# Tuning a minibinder against a rust fungus RNase H-like protein

The target is a reverse transcriptase/retrotransposon-derived RNase H-like domain-containing protein from Austropuccinia psidii MF-1, possibly just one domain of it. The site spans strands, loops and part of a helix.

Target sequence: MKICLKKLHSSYSELKALGHVVSGLSLGIDKNKVAAVLLKPIPQTKKEMKSFLGFSGYYRQHIKDFARVYRSLYKLCHQQTVYEMTEERVKAYKELKNSLTNSSFLLMPDWKLPFKLYIDACGEGLGAALHQTQIINDKPVEGPICFI

Starting minibinder, 94 residues: RRRFKRRIILPDGRVMTLELDEDGRLIVRFPPDDADELMALIQLAMDIYADFLENGDEDEEETITLSEEEFEELREYFRHRGPPFRFFLRRRRR

Computed backbone of the complex, before any changes:
């Protein structure tokens, strides 16, 4: 079966218009899928948790402190680990879910404008958020470009 | 109540500033010319702040002027490697 170039162009144009270029593997990304994942109950099995972590990992650029939160939940998915949502793991899940719900629109960098970097100390090291202020619809808008 | 301010003057006169805000976050302002420079300057800022957190408790302003050689070494170091900027900071110890 031949892949239609016309169909591919339409998908890329829509994604690029949202300010982000996503690979062909992300052509199936749907904001309704994000909403549907966020409405699901807390994962009850390793399979459900792996599915949630895979989905959230795809959006890691939108999630502050992703590595710390992800690692806490990923350990539940090990074959020899008993699946138990401890208080710590429930907190980590809610933190990750809230980050997906509240994820900021990421700006494409404008190399003609200055950048702001916000750095703070966390318990495990330094975290950073790269920002820029751009003129969008004749108004200054500050937003994140990426999280480090 | 920690106070921290640094100004880094690049060889072409551009200025990168590092300052604590009211919430204790470090705010870095800089105008990089390309992606390699952006990454190098981000890492430099993170290393400067990490060194401050470990060793600095003084309210001091400091201006550091990077030579062309130092700036090119910084850019080249990151072109083919990840961190650590600690090597660069150790060569400029106080």
């Amino acid at each position: 079966m031949k892949i239609c170039l016309k169909k591919l162009h339409s998908s890329y144009s829509e994604l690029k218009a949202l300010g982000h270029v996503v690979s062909g593997l992300s052509l199936g990304i749907d904001k309704n899928k994000v909403a549907a994942v966020l409405l699901k109950p807390i994962p009850q099995t390793k399979k459900e948790m792996k599915s949630f972590l895979g989905f959230s990992g795809y959006y890691r650029q939108h999630i502050k402190d992703f590595a710390r939160v992800y690692r806490s939940l990923y350990k539940l998915c090990h074959q020899q680990t008993v699946y138990e949502m401890t208080e710590e793991r429930v907190k980590a899940y809610k933190e990750l879910k809230n980050s997906l719900t509240n994820s900021s629109f990421l700006l494409m960098p404008d190399w003609k404008l200055p950048f702001k970097l916000y750095i703070d100390a966390c318990g495990e090291g330094l975290g950073a958020a790269l920002h820029q202020t751009q003129i969008i619809n004749d108004k200054p808008v500050e937003g994140p470009i990426c999280f480090i | 109540r920690r106070r921290f301010k640094r100004r880094i003057i690049l060889p072409d006169g551009r200025v990168m500033t590092l300052e604590l805000d009211e919430d204790g976050r470090l705010i870095v302002r800089f105008p990089p010319d390309d992606a390699d420079e952006l990454m190098a300057l981000i890492q430099l800022a993170m290393d400067i702040y990490a060194d401050f957190l470990e060793n600095g408790d003084e309210d001091e302003e400091e201006t550091i002027t990077l030579s062309e050689e130092e700036f090119e070494e910084l850019r080249e170091y990151f072109r083919h490697r990840g961190p650590p900027f600690r090597f660069f900071l150790r060569r400029r110890r106080r």

All structures here, and all verdicts on whether binding rises, falls or holds, are computed rather than measured. Each trial makes swaps in the template, meaning the best design so far.

## Trial 1

Carrying K to L at position 5, A to Y at 35, A to I at 50 and F to D at 87, the binder is predicted to improve on the starting design.

The start has no reliable docked position, but this variant does. On the binder's first helix, I50 rests against target L126 and Y35 grazes target W111, while L5 and D87 make no lasting contact. The larger helix side chains plausibly supply hydrophobic anchors, though no swap is tested alone. All four enter the template.

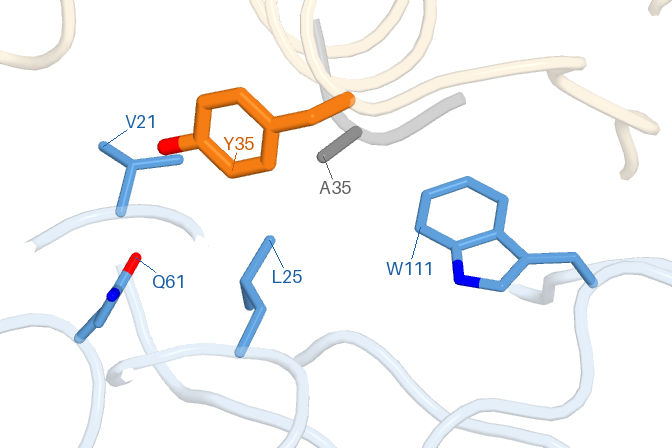
A to Y at position 35 near target V21, L25, Q61 and W111, with the old side chain gray, the new one orange and target residues blue. These views use one predicted model apiece and draw its polar contacts as dashes; a bond that most other predictions lack is treated as absent in the text.

## Trial 2

With D to N at positions 33 and 34, predicted affinity increases relative to the template.

Both loop residues only brush target W111, before and after, and the binder repositions. Removing two negative charges beside an aromatic ring may help, but the contacts don't settle it. Both swaps are kept.

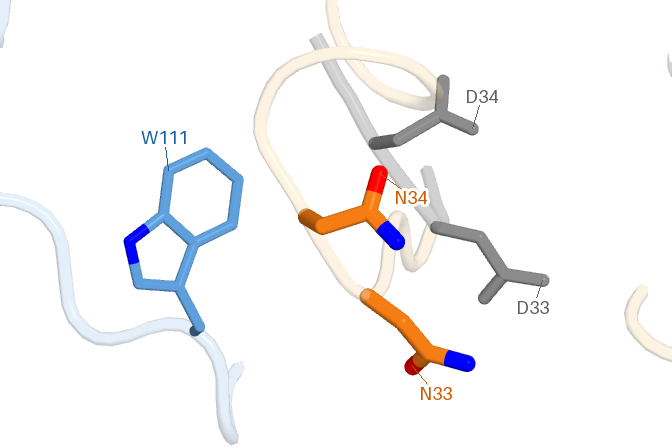
D to N at positions 33 and 34, with target W111.

## Trial 3

If N to E at position 33 and L to E at 38 are introduced, binding is expected to weaken sharply.

Binder N33 is peripheral, but L38, on the first helix, nestles among target W111, F115 and L130. The variant has no dependable pose. Position 33 has already tolerated an acid, so burying a charge at 38 is the likelier problem.

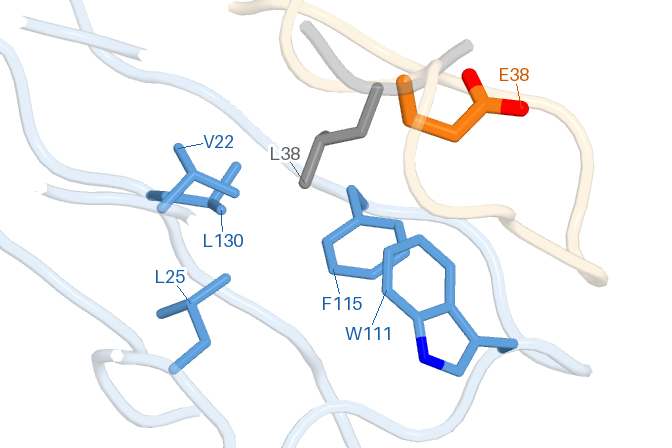
L to E at position 38, with target V22, L25, W111, F115 and L130.

## Trial 4

The variant with L to F at position 53, E to R at 62, T to R at 65 and F to H at 85 is modelled to bind less tightly than the template.

Binder L53 lightly touches target A121 and L126, which F53 fails to do. The other three positions stay off the target. The pose moves, bringing binder Y49 against target A121, so the contacts give no clear cause.

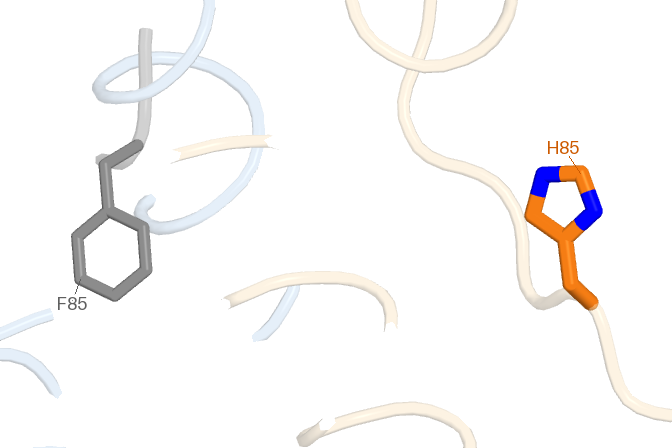
F to H at position 85, with no target residue close enough to draw.

## Trial 5

Carrying M to V at position 46 and P to Q at 84, the binder loses predicted affinity.

On the first helix, M46 reaches target L15 and L126. In the shifted pose, V46 only skims target I119 and L126. Position 84 makes no stable contact either way, so valine is probably too short for this hydrophobic space.

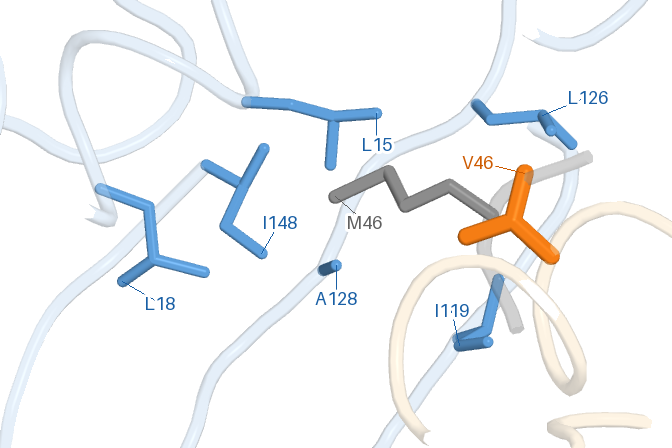
M to V at position 46, with target L15, L18, I119, L126, A128 and I148.

## Trial 6

With I to M at position 27, M to Y at 46, P to Y at 83 and F to W at 85, computed affinity falls below the template's.

No convincing complex forms. In the template, I27 on the third strand lies against target K116 and Y118, while 83 and 85 are away from the interface. Methionine may support that strand less well, or a rigid tyrosine may not fit where flexible M46 does.

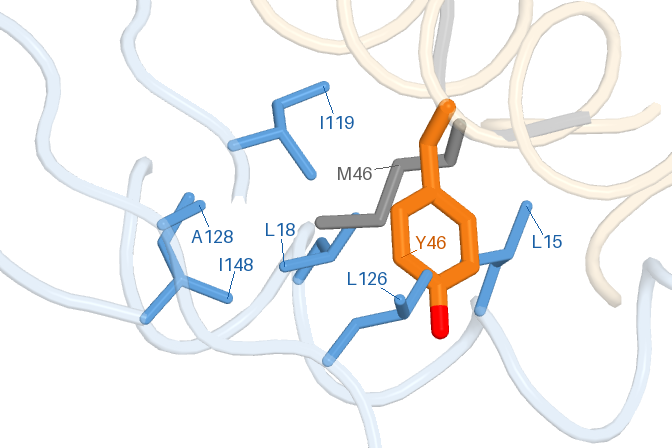
M to Y at position 46, with target L15, L18, I119, L126, A128 and I148.

## Trial 7

If Q to H at position 43 is introduced alone, binding is predicted to weaken.

Binder Q43, on the first helix, leans on target Y12 and L15. Histidine keeps only Y12, and the binder shifts. A stiff ring may be awkward to accommodate here.

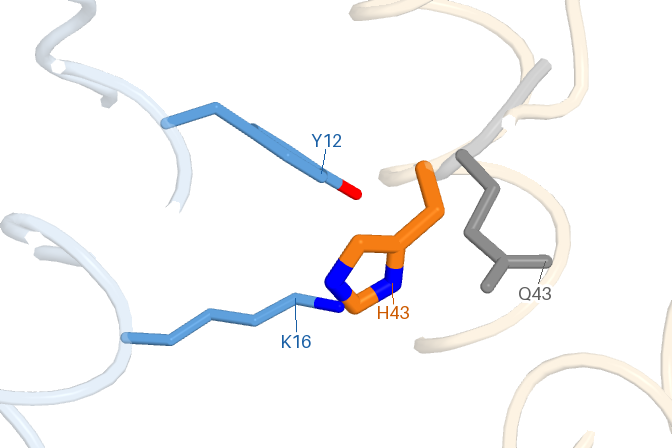
Q to H at position 43, with target Y12 and K16.

## Trial 8

The variant with Q to F at position 43, A to L at 45, Y to L at 77 and F to N at 88 is expected to bind less tightly than the template.

Its placement becomes uncertain. Position 43 again receives a ring, leucine may crowd target L117 and I119 where A45 just grazes them, and the second helix gives up Y77, which rests on target Y12. Binder F88 has no regular partner. Blame can't be assigned to one swap.

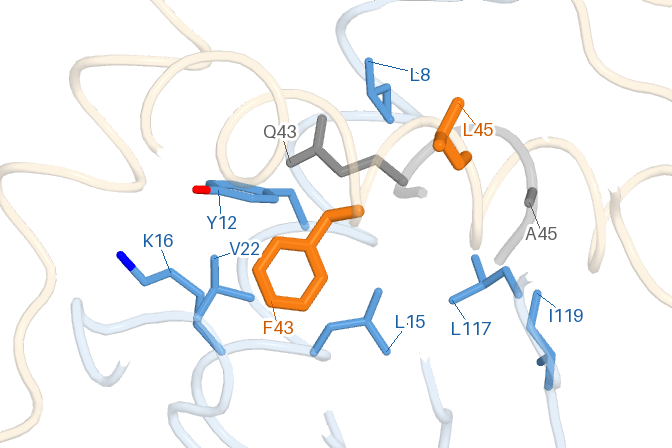
Q to F at position 43 and A to L at 45, with target residues including Y12, L15, L117 and I119.

## Trial 9

Carrying I to V at position 42, D to E at 47, E to R at 73 and F to M at 78, the binder is impaired in predicted binding.

In the template, I42 meets target L117, D47 meets target L8, F78 brushes target L15 and K16, and E73 holds no contact. The variant finds no trustworthy pose. Trimming I42 could leave a hydrophobic gap, though the other swaps may contribute.

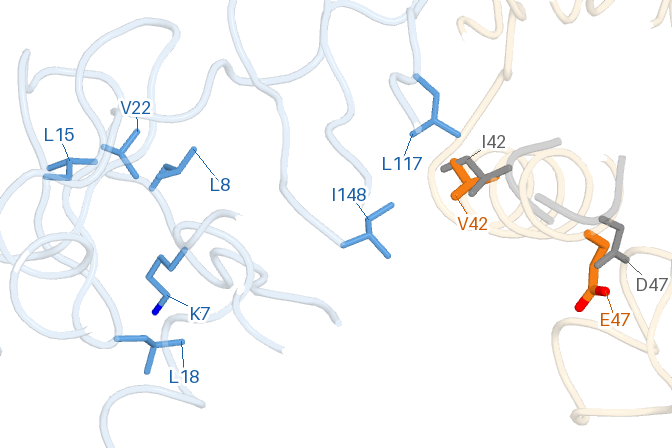
I to V at position 42 and D to E at 47, with target residues including L8, L15, L117 and I148.

## Trial 10

With L to I at position 26, M to A at 39, R to N at 81 and R to E at 92, modelled affinity decreases.

Binder I26 keeps the backbone hydrogen bond to target I119 but loses leucine's packing there, perhaps because it branches closer to the backbone. A39 gives up methionine's contacts with target L18 and G19, while 81 and 92 remain unengaged. As the pose changes, binder I42 and E62 pick up target L18 and M1 respectively, apparently without compensating.

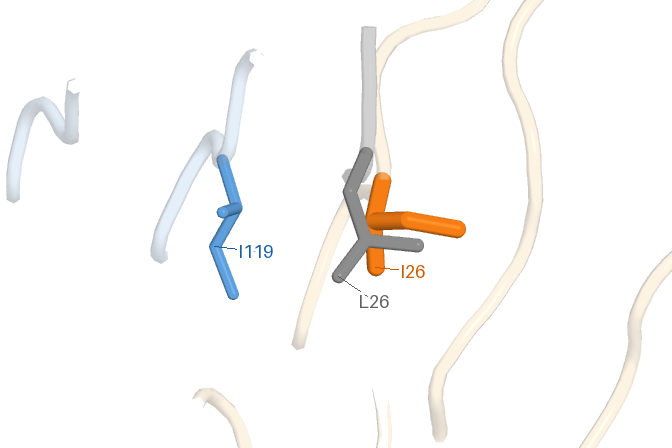
L to I at position 26, with target I119.

## Trial 11

If R to K at position 25, L to V at 74, Y to R at 77 and P to E at 84 are introduced, binding is predicted to weaken greatly.

No reliable pose survives. Binder R25 normally lies against target D120, and Y77 against target Y12. Lysine keeps the charge at 25 but lacks arginine's broad, flat tip. Positions 74 and 84 are off the interface, though they could affect the fold. The cause stays unresolved.

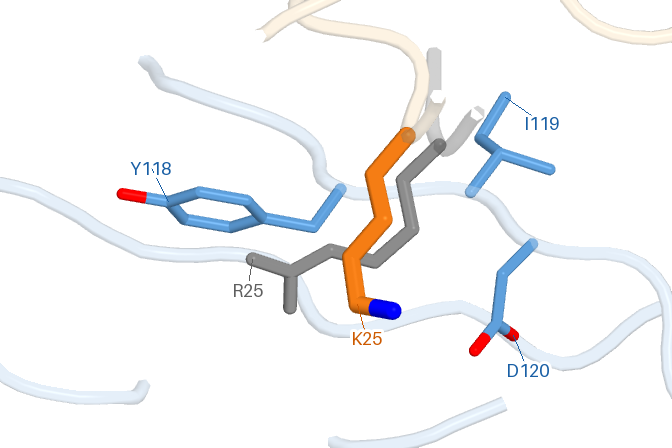
R to K at position 25, with target Y118, I119 and D120.

## Trial 12

The variant with P to A at position 32 is modelled to bind much more tightly than the template.

Both residues sit against target F115, from the loop after the binder's third strand. The binder resettles, and its I42 gains target L130. Removing proline's ring probably frees the backbone to seat the first helix better. This swap joins the template.

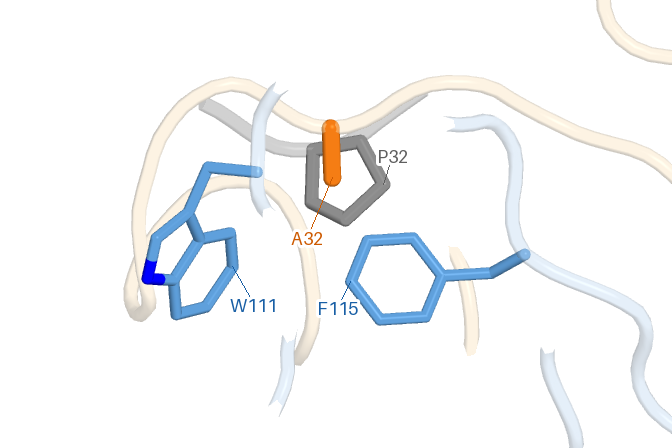
P to A at position 32, with target W111 and F115.

## Trial 13

Carrying R to S at position 1, P to R at 31, M to T at 39 and Q to A at 43, the binder gains predicted affinity.

Binder P31 only grazes target P114, whereas R31 packs against it and hydrogen bonds to the backbone of target K112. Positions 39 and 43 let go of target G19 and L15 respectively, and position 1 stays uninvolved. In the adjusted pose, binder Y35 settles onto target W111 and binder M46 onto target I119. R31 is a plausible contributor but isn't isolated. All four swaps carry forward.

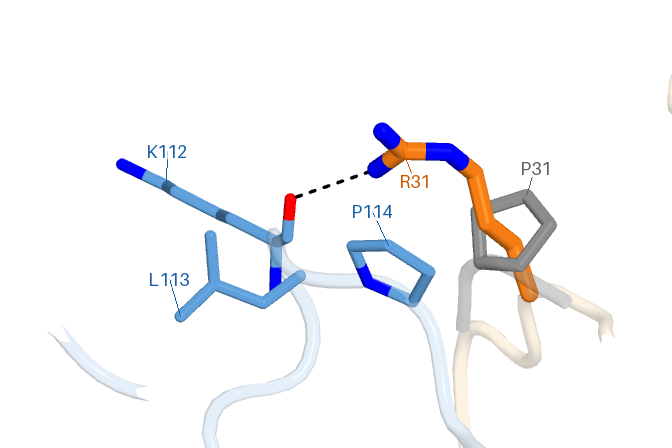
P to R at position 31, with target K112, L113 and P114.

## Trial 14

With R to H at position 29, A to M at 45, F to R at 78 and R to K at 81, computed affinity drops.

Binder H29 still touches target K116 and removes a close pairing of positive charges, but K81 creates another with target K16. Binder M45, R78 and Y35 now pack against target L117, Y12 and P109 respectively, while binder V28 loses L117. The bulkier M45 may be displacing the strand as the pose moves.

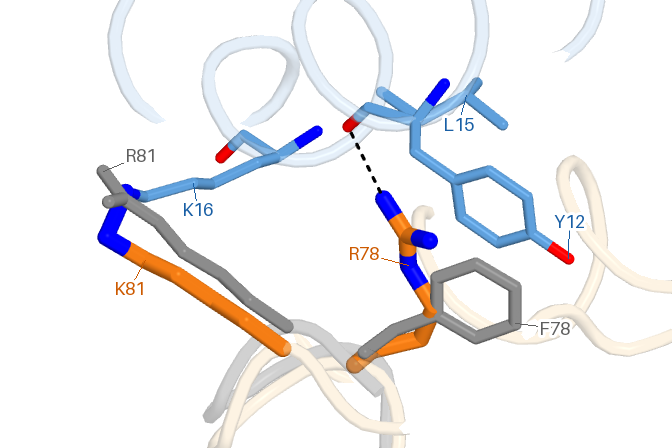
R to K at position 81 and F to R at 78, with target Y12, L15 and K16.

## Trial 15

If R to A at position 79 is introduced, binding is expected to stay about the same.

Neither side chain on this second helix engages the target. The pose shifts, with binder T39 gaining target V22, binder E62 gaining target M1, and binder M46 losing target I119. These changes may cancel out, and the template stays as it is.

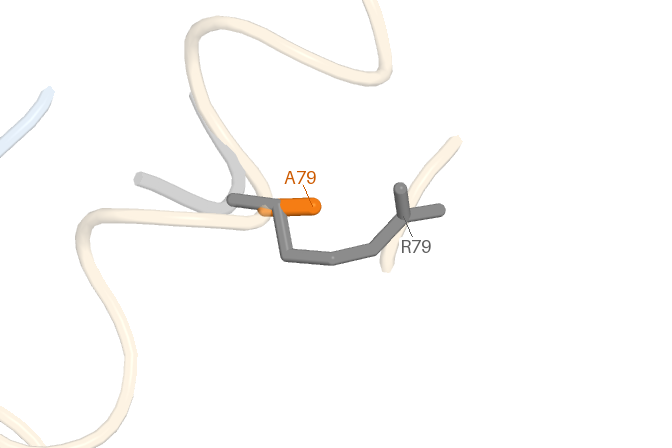
R to A at position 79, with no target residue close enough to draw.

## What this target wants

The best design comes from trial 13 and combines the swaps of trials 1, 2, 12 and 13. It has a confidently modelled interface and is predicted to bind far better than the start.

Final sequence: SRRFLRRIILPDGRVMTLELDEDGRLIVRFRANNYDELTALIALAMDIYIDFLENGDEDEEETITLSEEEFEELREYFRHRGPPFRDFLRRRRR

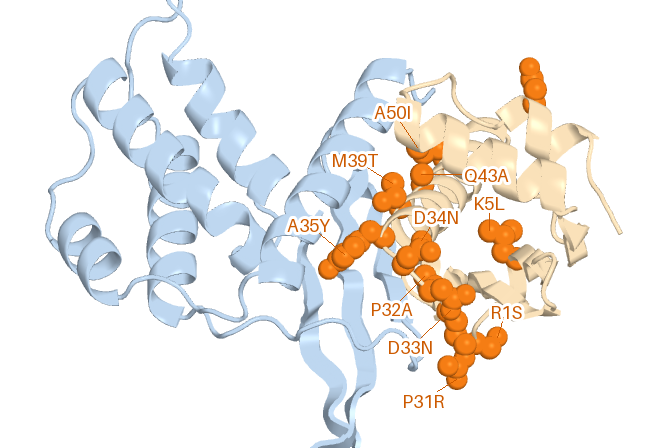
The final complex, with the target pale blue, the binder pale orange and side chains that differ from the start as orange spheres.

The predictions favor pairing a binder strand with the target's: binder L26, V28 and F30 make backbone hydrogen bonds and nonpolar contacts with target I119, L117 and F115 respectively. Alongside, binder R25 meets target D120, and binder I27 covers target K116 and Y118. In the following loop, they favor alanine over proline at 32 and, less certainly, arginine at 31 and neutral residues at 33 and 34.

They also favor a hydrophobic helix face: binder Y35 and L38 at target W111, binder I42 at target L117, L130 and I148, and binder M46, Y49 and I50 around target L126. Position 46 seems to need a long, flexible side chain.

Histidine at binder position 43 is disfavored on its own. Judging from combined swaps, the predictions also argue against charge at 38, shorter side chains at 42 or 46, a ring at 46 and extra bulk at 45.